A binder for this site on the Veg protein had to meet several kinds of chemistry at once. Helices presented charged side chains among leucines and an isoleucine, while a neighbouring strand offered backbone hydrogen-bonding groups, an aspartate and a phenylalanine. Covering the hydrophobic groups without leaving the polar ones unpartnered was the problem facing the three binding loops of a nanobody, CDR1, CDR2 and CDR3.

The target sequence was: MAKSILEIKQELEGRVGQRVLVTAQAGRKRVAKHHGVLSKTYPAIFVVHVNEGQGQISRISYSYTDLLTQNISIDFEDEEAQA

The starting nanobody was: EVQLQASGGGLVQAGGSLRLSCAASGRTFGVYNMAWFRQAPGKEREFVTAILLLLGTTSYTDSVKGRFTISRDNAKNTVYLEMNSLKPEDTAVYYCATVHRLGRLLTGPDDGYAYWGQGTQVTVSS

This is the structural model for those sequences.
């Protein structure tokens, strides 16, 4: 079934620097969507740098457990075909 | 670019079984969410089942629960749909789809599946 936090961490380590869309549950029918770059992984969390526009960047951290429980999802955007 | 090839369809009698395959090729890096949809003549395409390839989480539409099983062969970048106890209402073109998403399963076409196979015809006779 769900493998482990280690497998998720290892997968994300290989994708640091990639553009992502993170979708997080914010309520029963509400989601928050954040376009950003997967910037760093830590033992329990990973960080996405979100471009707020006008050159402002916010740092948002997520737990690997949030992926296991499907509280968040990550879409990996095509780096070469971004138009 | 991900290319998906669905195969394994055919004609079968009600109560029978079929196994569909969806093989991914091309840029398979980041393919973590694969699904099967189906479209019967004159109907809209509907969700059948999906799997998170890394996490193993599955979801099924109610009408196929207990009869269909989705599974994955990671070494071949292929997912399978084992269809048992087939009914005439399962007759449709079956499409596989994917997106570069880790985490939450997508259960509808509006949830942004980016890559689609050509489909394979399943016909269940009474």
């Amino acid at each position: 079934m769900a493998k482990s936090i280690l497998e998720i961490k290892q997968e994300l380590e290989g994708r640091v620097g990639q553009r992502v869309l993170v979708t997080a549950q914010a309520g029963r029918k509400r989601v928050a969507k954040h376009h950003g770059v997967l910037s760093k992984t830590y033992p329990a969390i990973f960080v996405v740098h979100v471009n707020e526009g006008q050159g402002q960047i916010s740092r948002i951290s997520y737990s690997y457990t949030d992926l296991l429980t499907q509280n968040i999802s990550i879409d990996f955007e095509d780096e070469e075909a971004q138009a | 670019e991900v290319q998906l090839q669905a195969s394994g369809g055919g004609l079968v009698q009600a109560g029978g079984s079929l196994r569909l395959s969806c093989a991914a090729s091309g840029r398979t890096f980041g393919v973590y969410n694969m699904a099967w949809f189906r479209q019967a003549p004159g109907k809209e395409r509907e969700f059948v089942t999906a799997i998170l390839l890394l996490l193993g989480t599955t979801s099924y539409t109610d009408s196929v629960k207990g009869r269909f099983t989705i599974s994955r062969d990671n070494a071949k970048n292929t997912v399978y749909l084992e269809m048992n106890s087939l009914k005439p209402e399962d007759t449709a073109v079956y499409y596989c789809a994917t997106v570069h998403r880790l985490g939450r399963l997508l259960t509808g076409p509006d949830d942004g599946y980016a890559y689609w196979g050509q489909g394979t015809q399943v016909t269940v006779s009474s």

Residues were numbered sequentially along each chain, with no antibody scheme applied. All structures were computed, and each change in binding reflected how a prediction rated the interface, with nothing measured.

At the start, CDR3 lay along the target's strand, with backbone hydrogen bonds from binder His100 to target Phe76 and from binder Leu102 to target Ile74. Between them, Arg101 formed a salt bridge with target Asp75. In CDR1, Tyr32 hydrogen-bonded to target Glu11 and Arg15, and in CDR2, Leu54 and Leu55 rested against the helices.

The first step put arginine in place of His100 in CDR3, and the variant scored about level with the starting design. Arginine preserved both the backbone hydrogen bond and the packing with target Phe76. Elsewhere, binder Leu54 gained contact with target Ile8, but binder Arg27 lost its salt bridge to target Glu80 and Tyr32 stopped packing against target Arg15. These changes may have cancelled out, and the mutation was not kept.

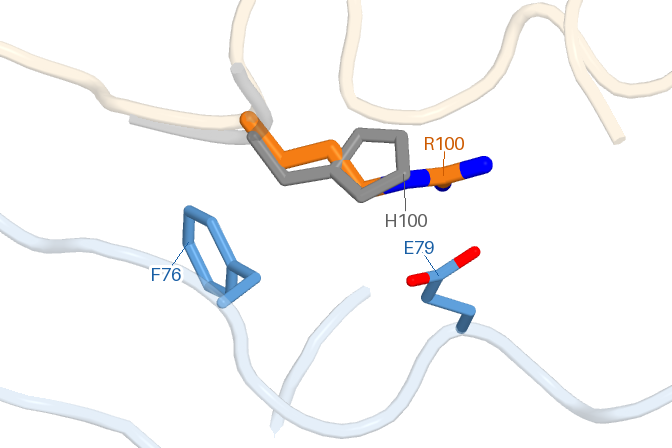
Arginine (orange) in place of His100 (gray), with target Phe76 and Glu79 in blue. Each close-up shows one of several predicted models, with close polar atoms joined by dashes; the discussion ignores those that don't recur across predictions.

Tryptophan in place of Gly30, in CDR1, was predicted to bind worse than the starting design. The glycine had only grazed target Arg15, and the variant could not be placed reliably on the target. The loop may have lacked room for an indole ring, or needed the backbone freedom of glycine.

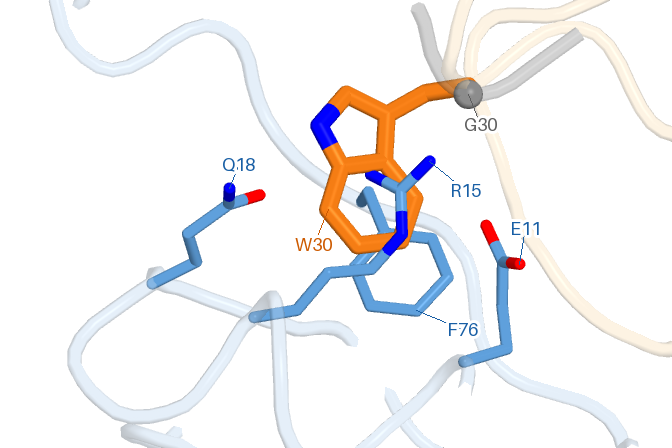
Tryptophan in place of Gly30, laid onto the earlier pose, with target Glu11, Arg15, Gln18 and Phe76.

With phenylalanine in place of Arg101, in CDR3, the design scored below the start. Arginine had lain against target Ser73 and Asp75 and paired with the aspartate's charge. An aromatic ring could not supply that salt bridge, which may explain why no dependable binding arrangement emerged.

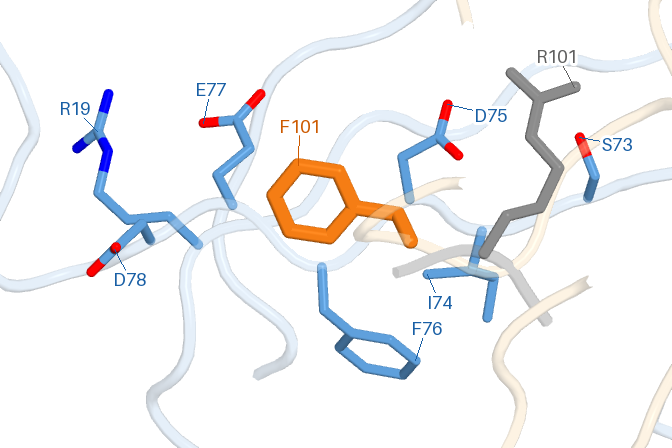
Phenylalanine in place of Arg101, laid onto the earlier pose, with target residues including Ser73 and Asp75.

Lysine in place of Arg101 was also predicted to bind worse, and its position on the target was uncertain. Since lysine retained the positive charge, charge alone seemed insufficient. Target Asp75 may have required arginine's longer reach or its flat guanidinium group, which can engage both oxygens of a carboxylate.

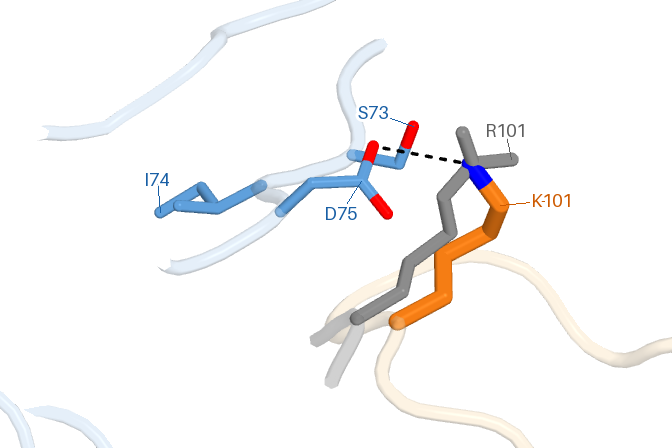
Lysine in place of Arg101, beside target Ser73, Ile74 and Asp75.

The next step combined leucine in place of Gly56, in CDR2, with histidine in place of Leu102, in CDR3, and scored below the starting design. Gly56 had made no lasting contact, whereas Leu102 had touched target Leu67 while its backbone bonded to Ile74. The variant found no convincing pose. A polar ring may have suited those hydrophobic neighbours poorly, but the loss of the glycine could equally have been responsible.

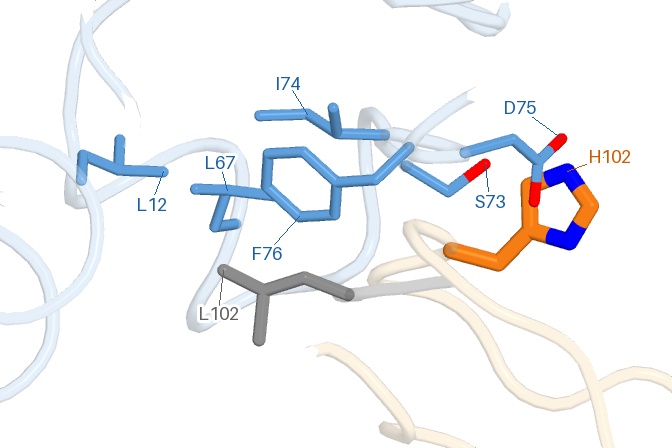
Histidine in place of Leu102, laid onto the earlier pose, with target residues including Leu12, Leu67, Ile74 and Phe76.

Asparagine in place of Arg101 scored below the start as well, and left the complex poorly defined. Its amide could donate hydrogen bonds, but was short and neutral, and probably a weak substitute for the salt bridge to target Asp75.

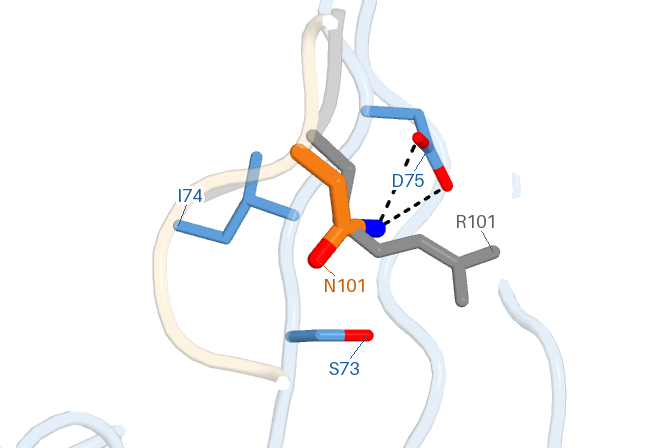
Asparagine in place of Arg101, beside target Ser73, Ile74 and Asp75.

Glutamine in place of Asn33, in CDR1, together with proline in place of Arg104, in CDR3, was predicted to bind far better and became the best design so far. Neither residue at position 33 had a steady target contact. Arg104 had merely brushed several target residues, whereas proline settled against target Gln70 and Ser73. Binder Leu54 and Leu102 gained contacts with target Ile8 and Phe76, respectively. In exchange, Leu55 lost its packing with target Leu68, Arg101 its packing with Ser73, and Leu105 its backbone hydrogen bond to Gln70. Proline may have stiffened the loop in a useful shape, although the two mutations were never separated.

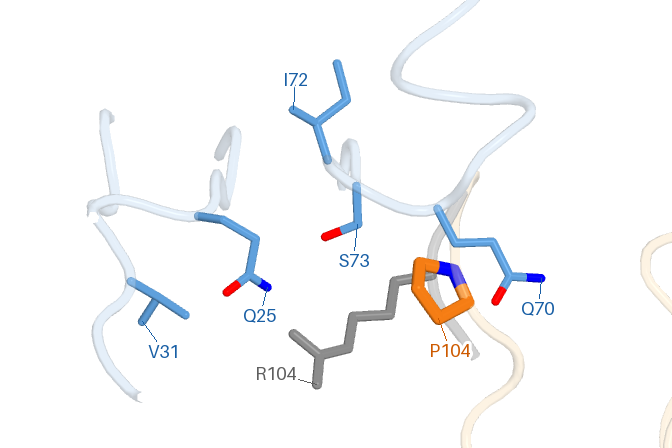
Proline in place of Arg104, with target Gln25, Val31, Gln70, Ile72 and Ser73.

Phenylalanine in place of Leu54, in CDR2, scored far below this new design. Leucine had fitted against target Ile8 and Glu11 on the helix, and with the ring no reliable pose remained. The larger, flatter side chain may have been too bulky for that spot.

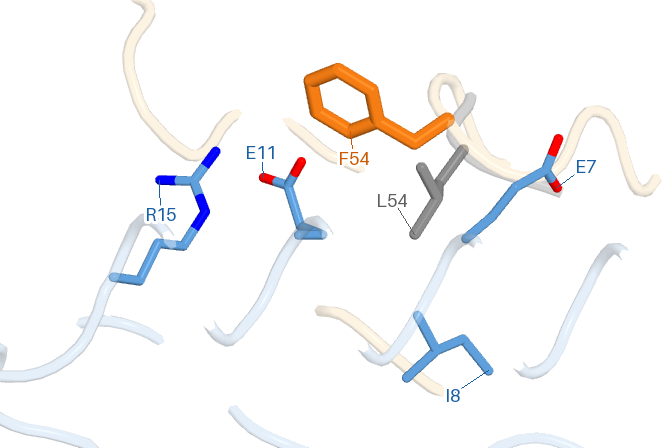
Phenylalanine in place of Leu54, with target Glu7, Ile8, Glu11 and Arg15.

Tried again on the new background, arginine in place of His100 scored above the best design so far and was carried forward. Here histidine had contributed only the backbone hydrogen bond to target Phe76, and arginine added packing against that residue, while binder Leu102 shifted its contact from Phe76 to target Leu67. A mutation that had been neutral now helped, perhaps because this time it supplied a missing contact.

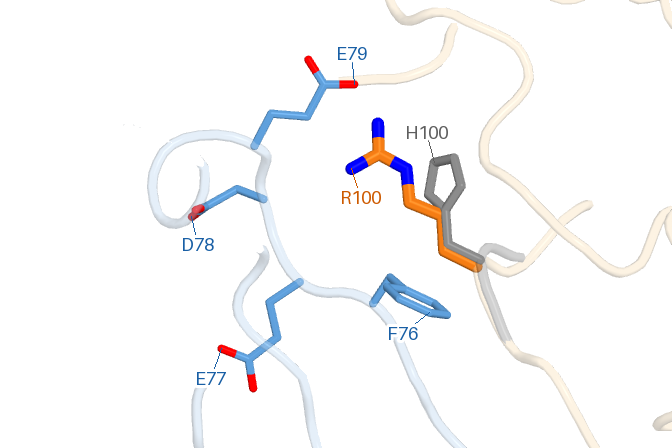
Arginine in place of His100, with target Phe76, Glu77, Asp78 and Glu79.

Serine in place of Leu53 and glycine in place of Leu55, both in CDR2, gave a design predicted to bind far worse. Leu53 had no persistent target contact, and Leu55 had only skimmed target Ser4, Glu7 and Leu68, so lost contacts hardly explained why the pose became uncertain. Removing two large side chains may have loosened the loop.

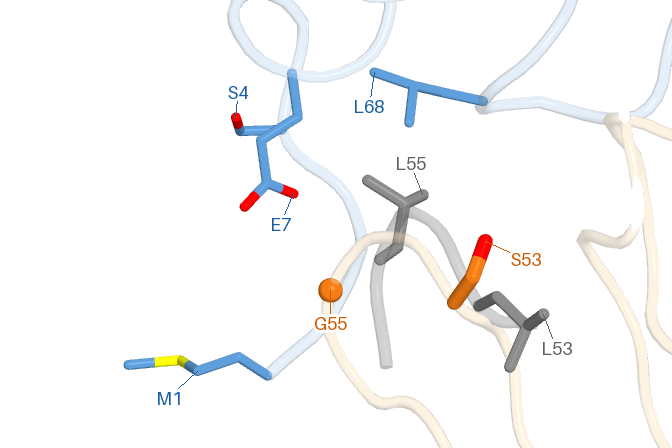
Glycine in place of Leu55 and serine in place of Leu53, with target Met1, Ser4, Glu7 and Leu68.

A step pairing leucine in place of Phe29, in CDR1, with valine in place of Leu54 scored below the best design so far. The new leucine lay against target Arg15, which the phenylalanine had scarcely reached. Valine kept the contacts with target Glu7 and Glu11 but lost Ile8. The shorter side chain may have given up a useful hydrophobic contact, though neither mutation was tested alone.

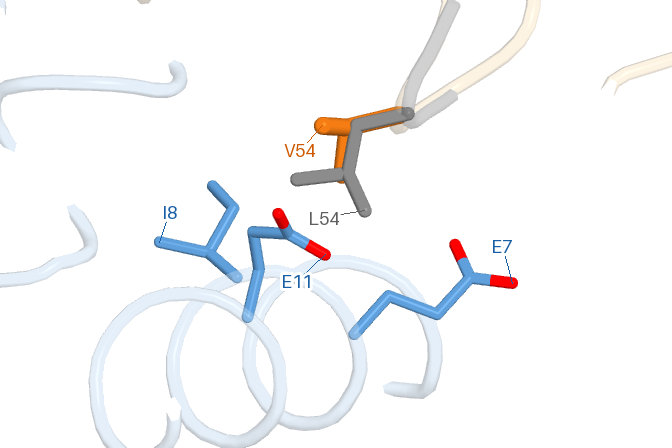
Valine in place of Leu54, with target Glu7, Ile8 and Glu11.

With threonine in place of Arg101, predicted binding was far worse. By then the arginine hydrogen-bonded to target Ser73 as well as pairing with Asp75. A short, uncharged side chain was unlikely to serve both partners, and the variant had no well-defined position on the target.

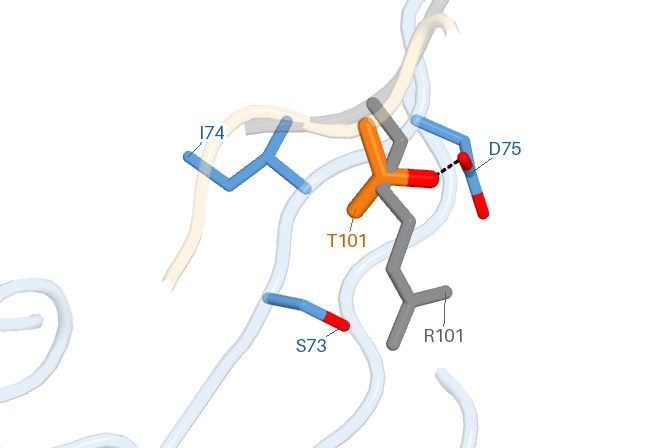
Threonine in place of Arg101, beside target Ser73, Ile74 and Asp75.

Proline in place of Gly112, in CDR3, scored far below the best design so far. The glycine had no steady hold on the target, so contacts did not account for the uncertain pose that followed. Exchanging the most flexible residue for the most constrained may have distorted the loop.

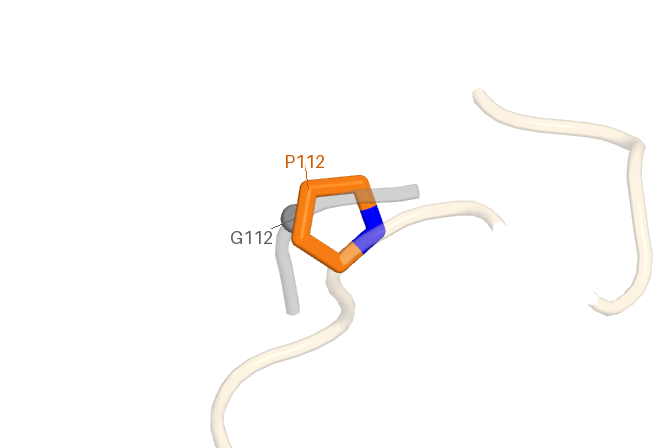
Proline in place of Gly112, with no target residue near enough to be drawn.

Aspartate in place of Leu52, in CDR2, was predicted to bind better and was kept. Neither side chain touched the target consistently on this background, but the pose shifted and binder Leu102 regained contact with target Phe76. The benefit was probably indirect, and the contacts did not reveal how aspartate produced it.

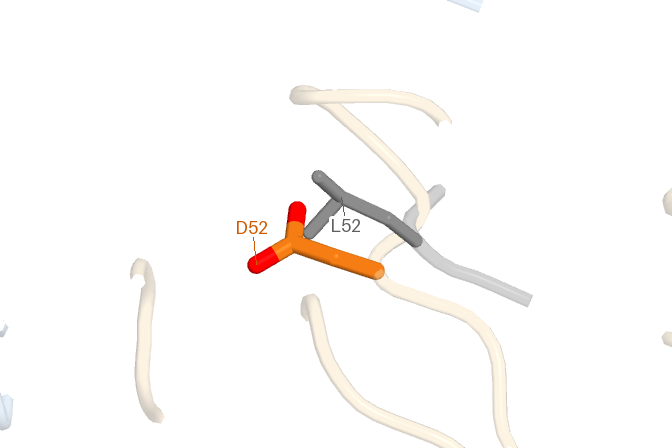
Aspartate in place of Leu52, with no target residue near enough to be drawn.

Asparagine in place of Leu53, combined with proline in place of Arg101, scored far below that design and yielded no trustworthy pose. Leu53 had no regular target partner, whereas Arg101 had bonded to target Ser73 and Asp75. Proline could make neither interaction and may also have bent the backbone where it ran along the strand, although asparagine could have contributed.

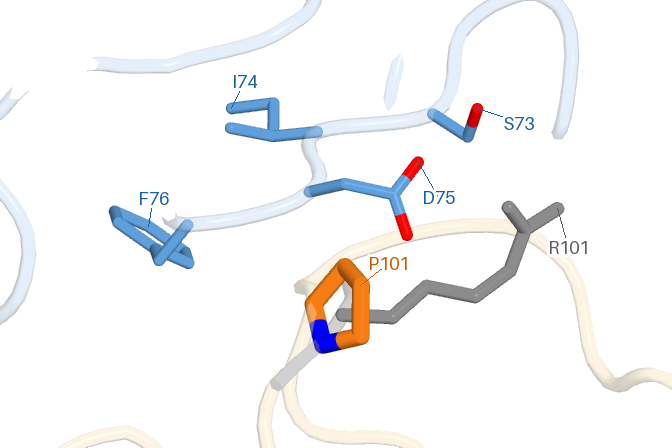
Proline in place of Arg101, laid onto the earlier pose, with target Ser73, Ile74, Asp75 and Phe76.

Valine in place of Leu55 was predicted to bind far worse. Leucine had spanned target Ile8 and Leu67, while valine touched Ser4 and Ile8 and missed Leu67. Binder Leu54 picked up target Glu7, but Arg100 lost its packing with target Phe76. Leucine's extra length seemed necessary to cover both hydrophobic residues.

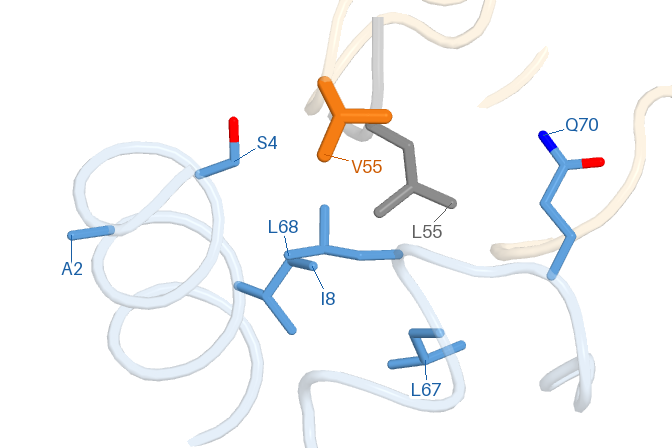
Valine in place of Leu55, with target residues including Ser4, Ile8 and Leu67.

With phenylalanine in place of Leu102, the variant scored far below the best design so far. It retained the backbone hydrogen bond to target Ile74 and the packing with Phe76, and added contacts with Glu11 and Leu12, yet binder Leu55 lost target Ile8. The ring may have wedged against the helix and displaced CDR2, so that more local contact made a poorer overall fit.

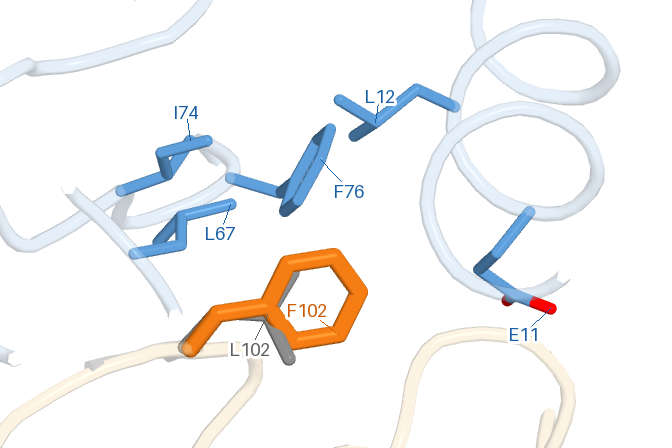
Phenylalanine in place of Leu102, with target Glu11, Leu12, Leu67, Ile74 and Phe76.

The best design overall carried Gln33, Asp52, Arg100 and Pro104. It scored far above the start, although its predicted interface was only moderately confident.

Its sequence was: EVQLQASGGGLVQAGGSLRLSCAASGRTFGVYQMAWFRQAPGKEREFVTAIDLLLGTTSYTDSVKGRFTISRDNAKNTVYLEMNSLKPEDTAVYYCATVRRLGPLLTGPDDGYAYWGQGTQVTVSS

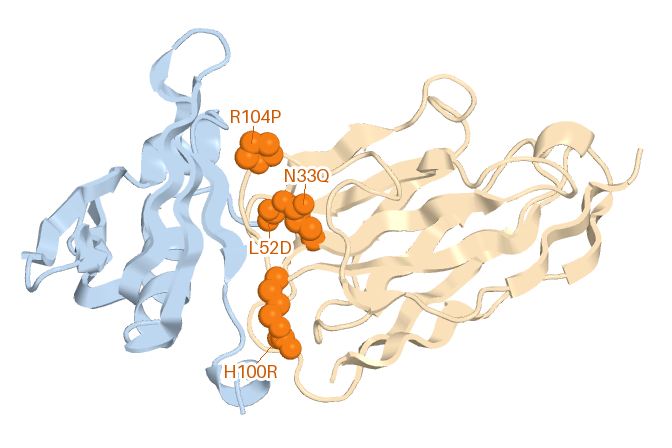
The final complex, with the target pale blue, the binder pale orange and the mutated side chains as orange spheres.

The predictions favoured a CDR3 whose backbone paired with target Ile74 and Phe76. Position 101 called for arginine to meet target Asp75 and Ser73, and no replacement, even lysine, scored as well. Beside it, the preferred residues were arginine at 100, against target Phe76 and paired with Asp78, and leucine at 102. Proline at 104 covered target Gln70 and Ser73, though its benefit was shared with Gln33.

On the helices, the models favoured leucines at binder positions 54 and 55, against target Glu11, Ile8 and Leu67. Binder Tyr32 hydrogen-bonded to target Glu11 and Arg15, and Arg27 paired with Asp78, but neither was varied. Aspartate at 52 appeared to help without direct contact. The changes to avoid, on these predictions, were aromatic rings at 30, 54 and 102, a shorter side chain at 55, proline at 112, and any loss of the arginine at 101.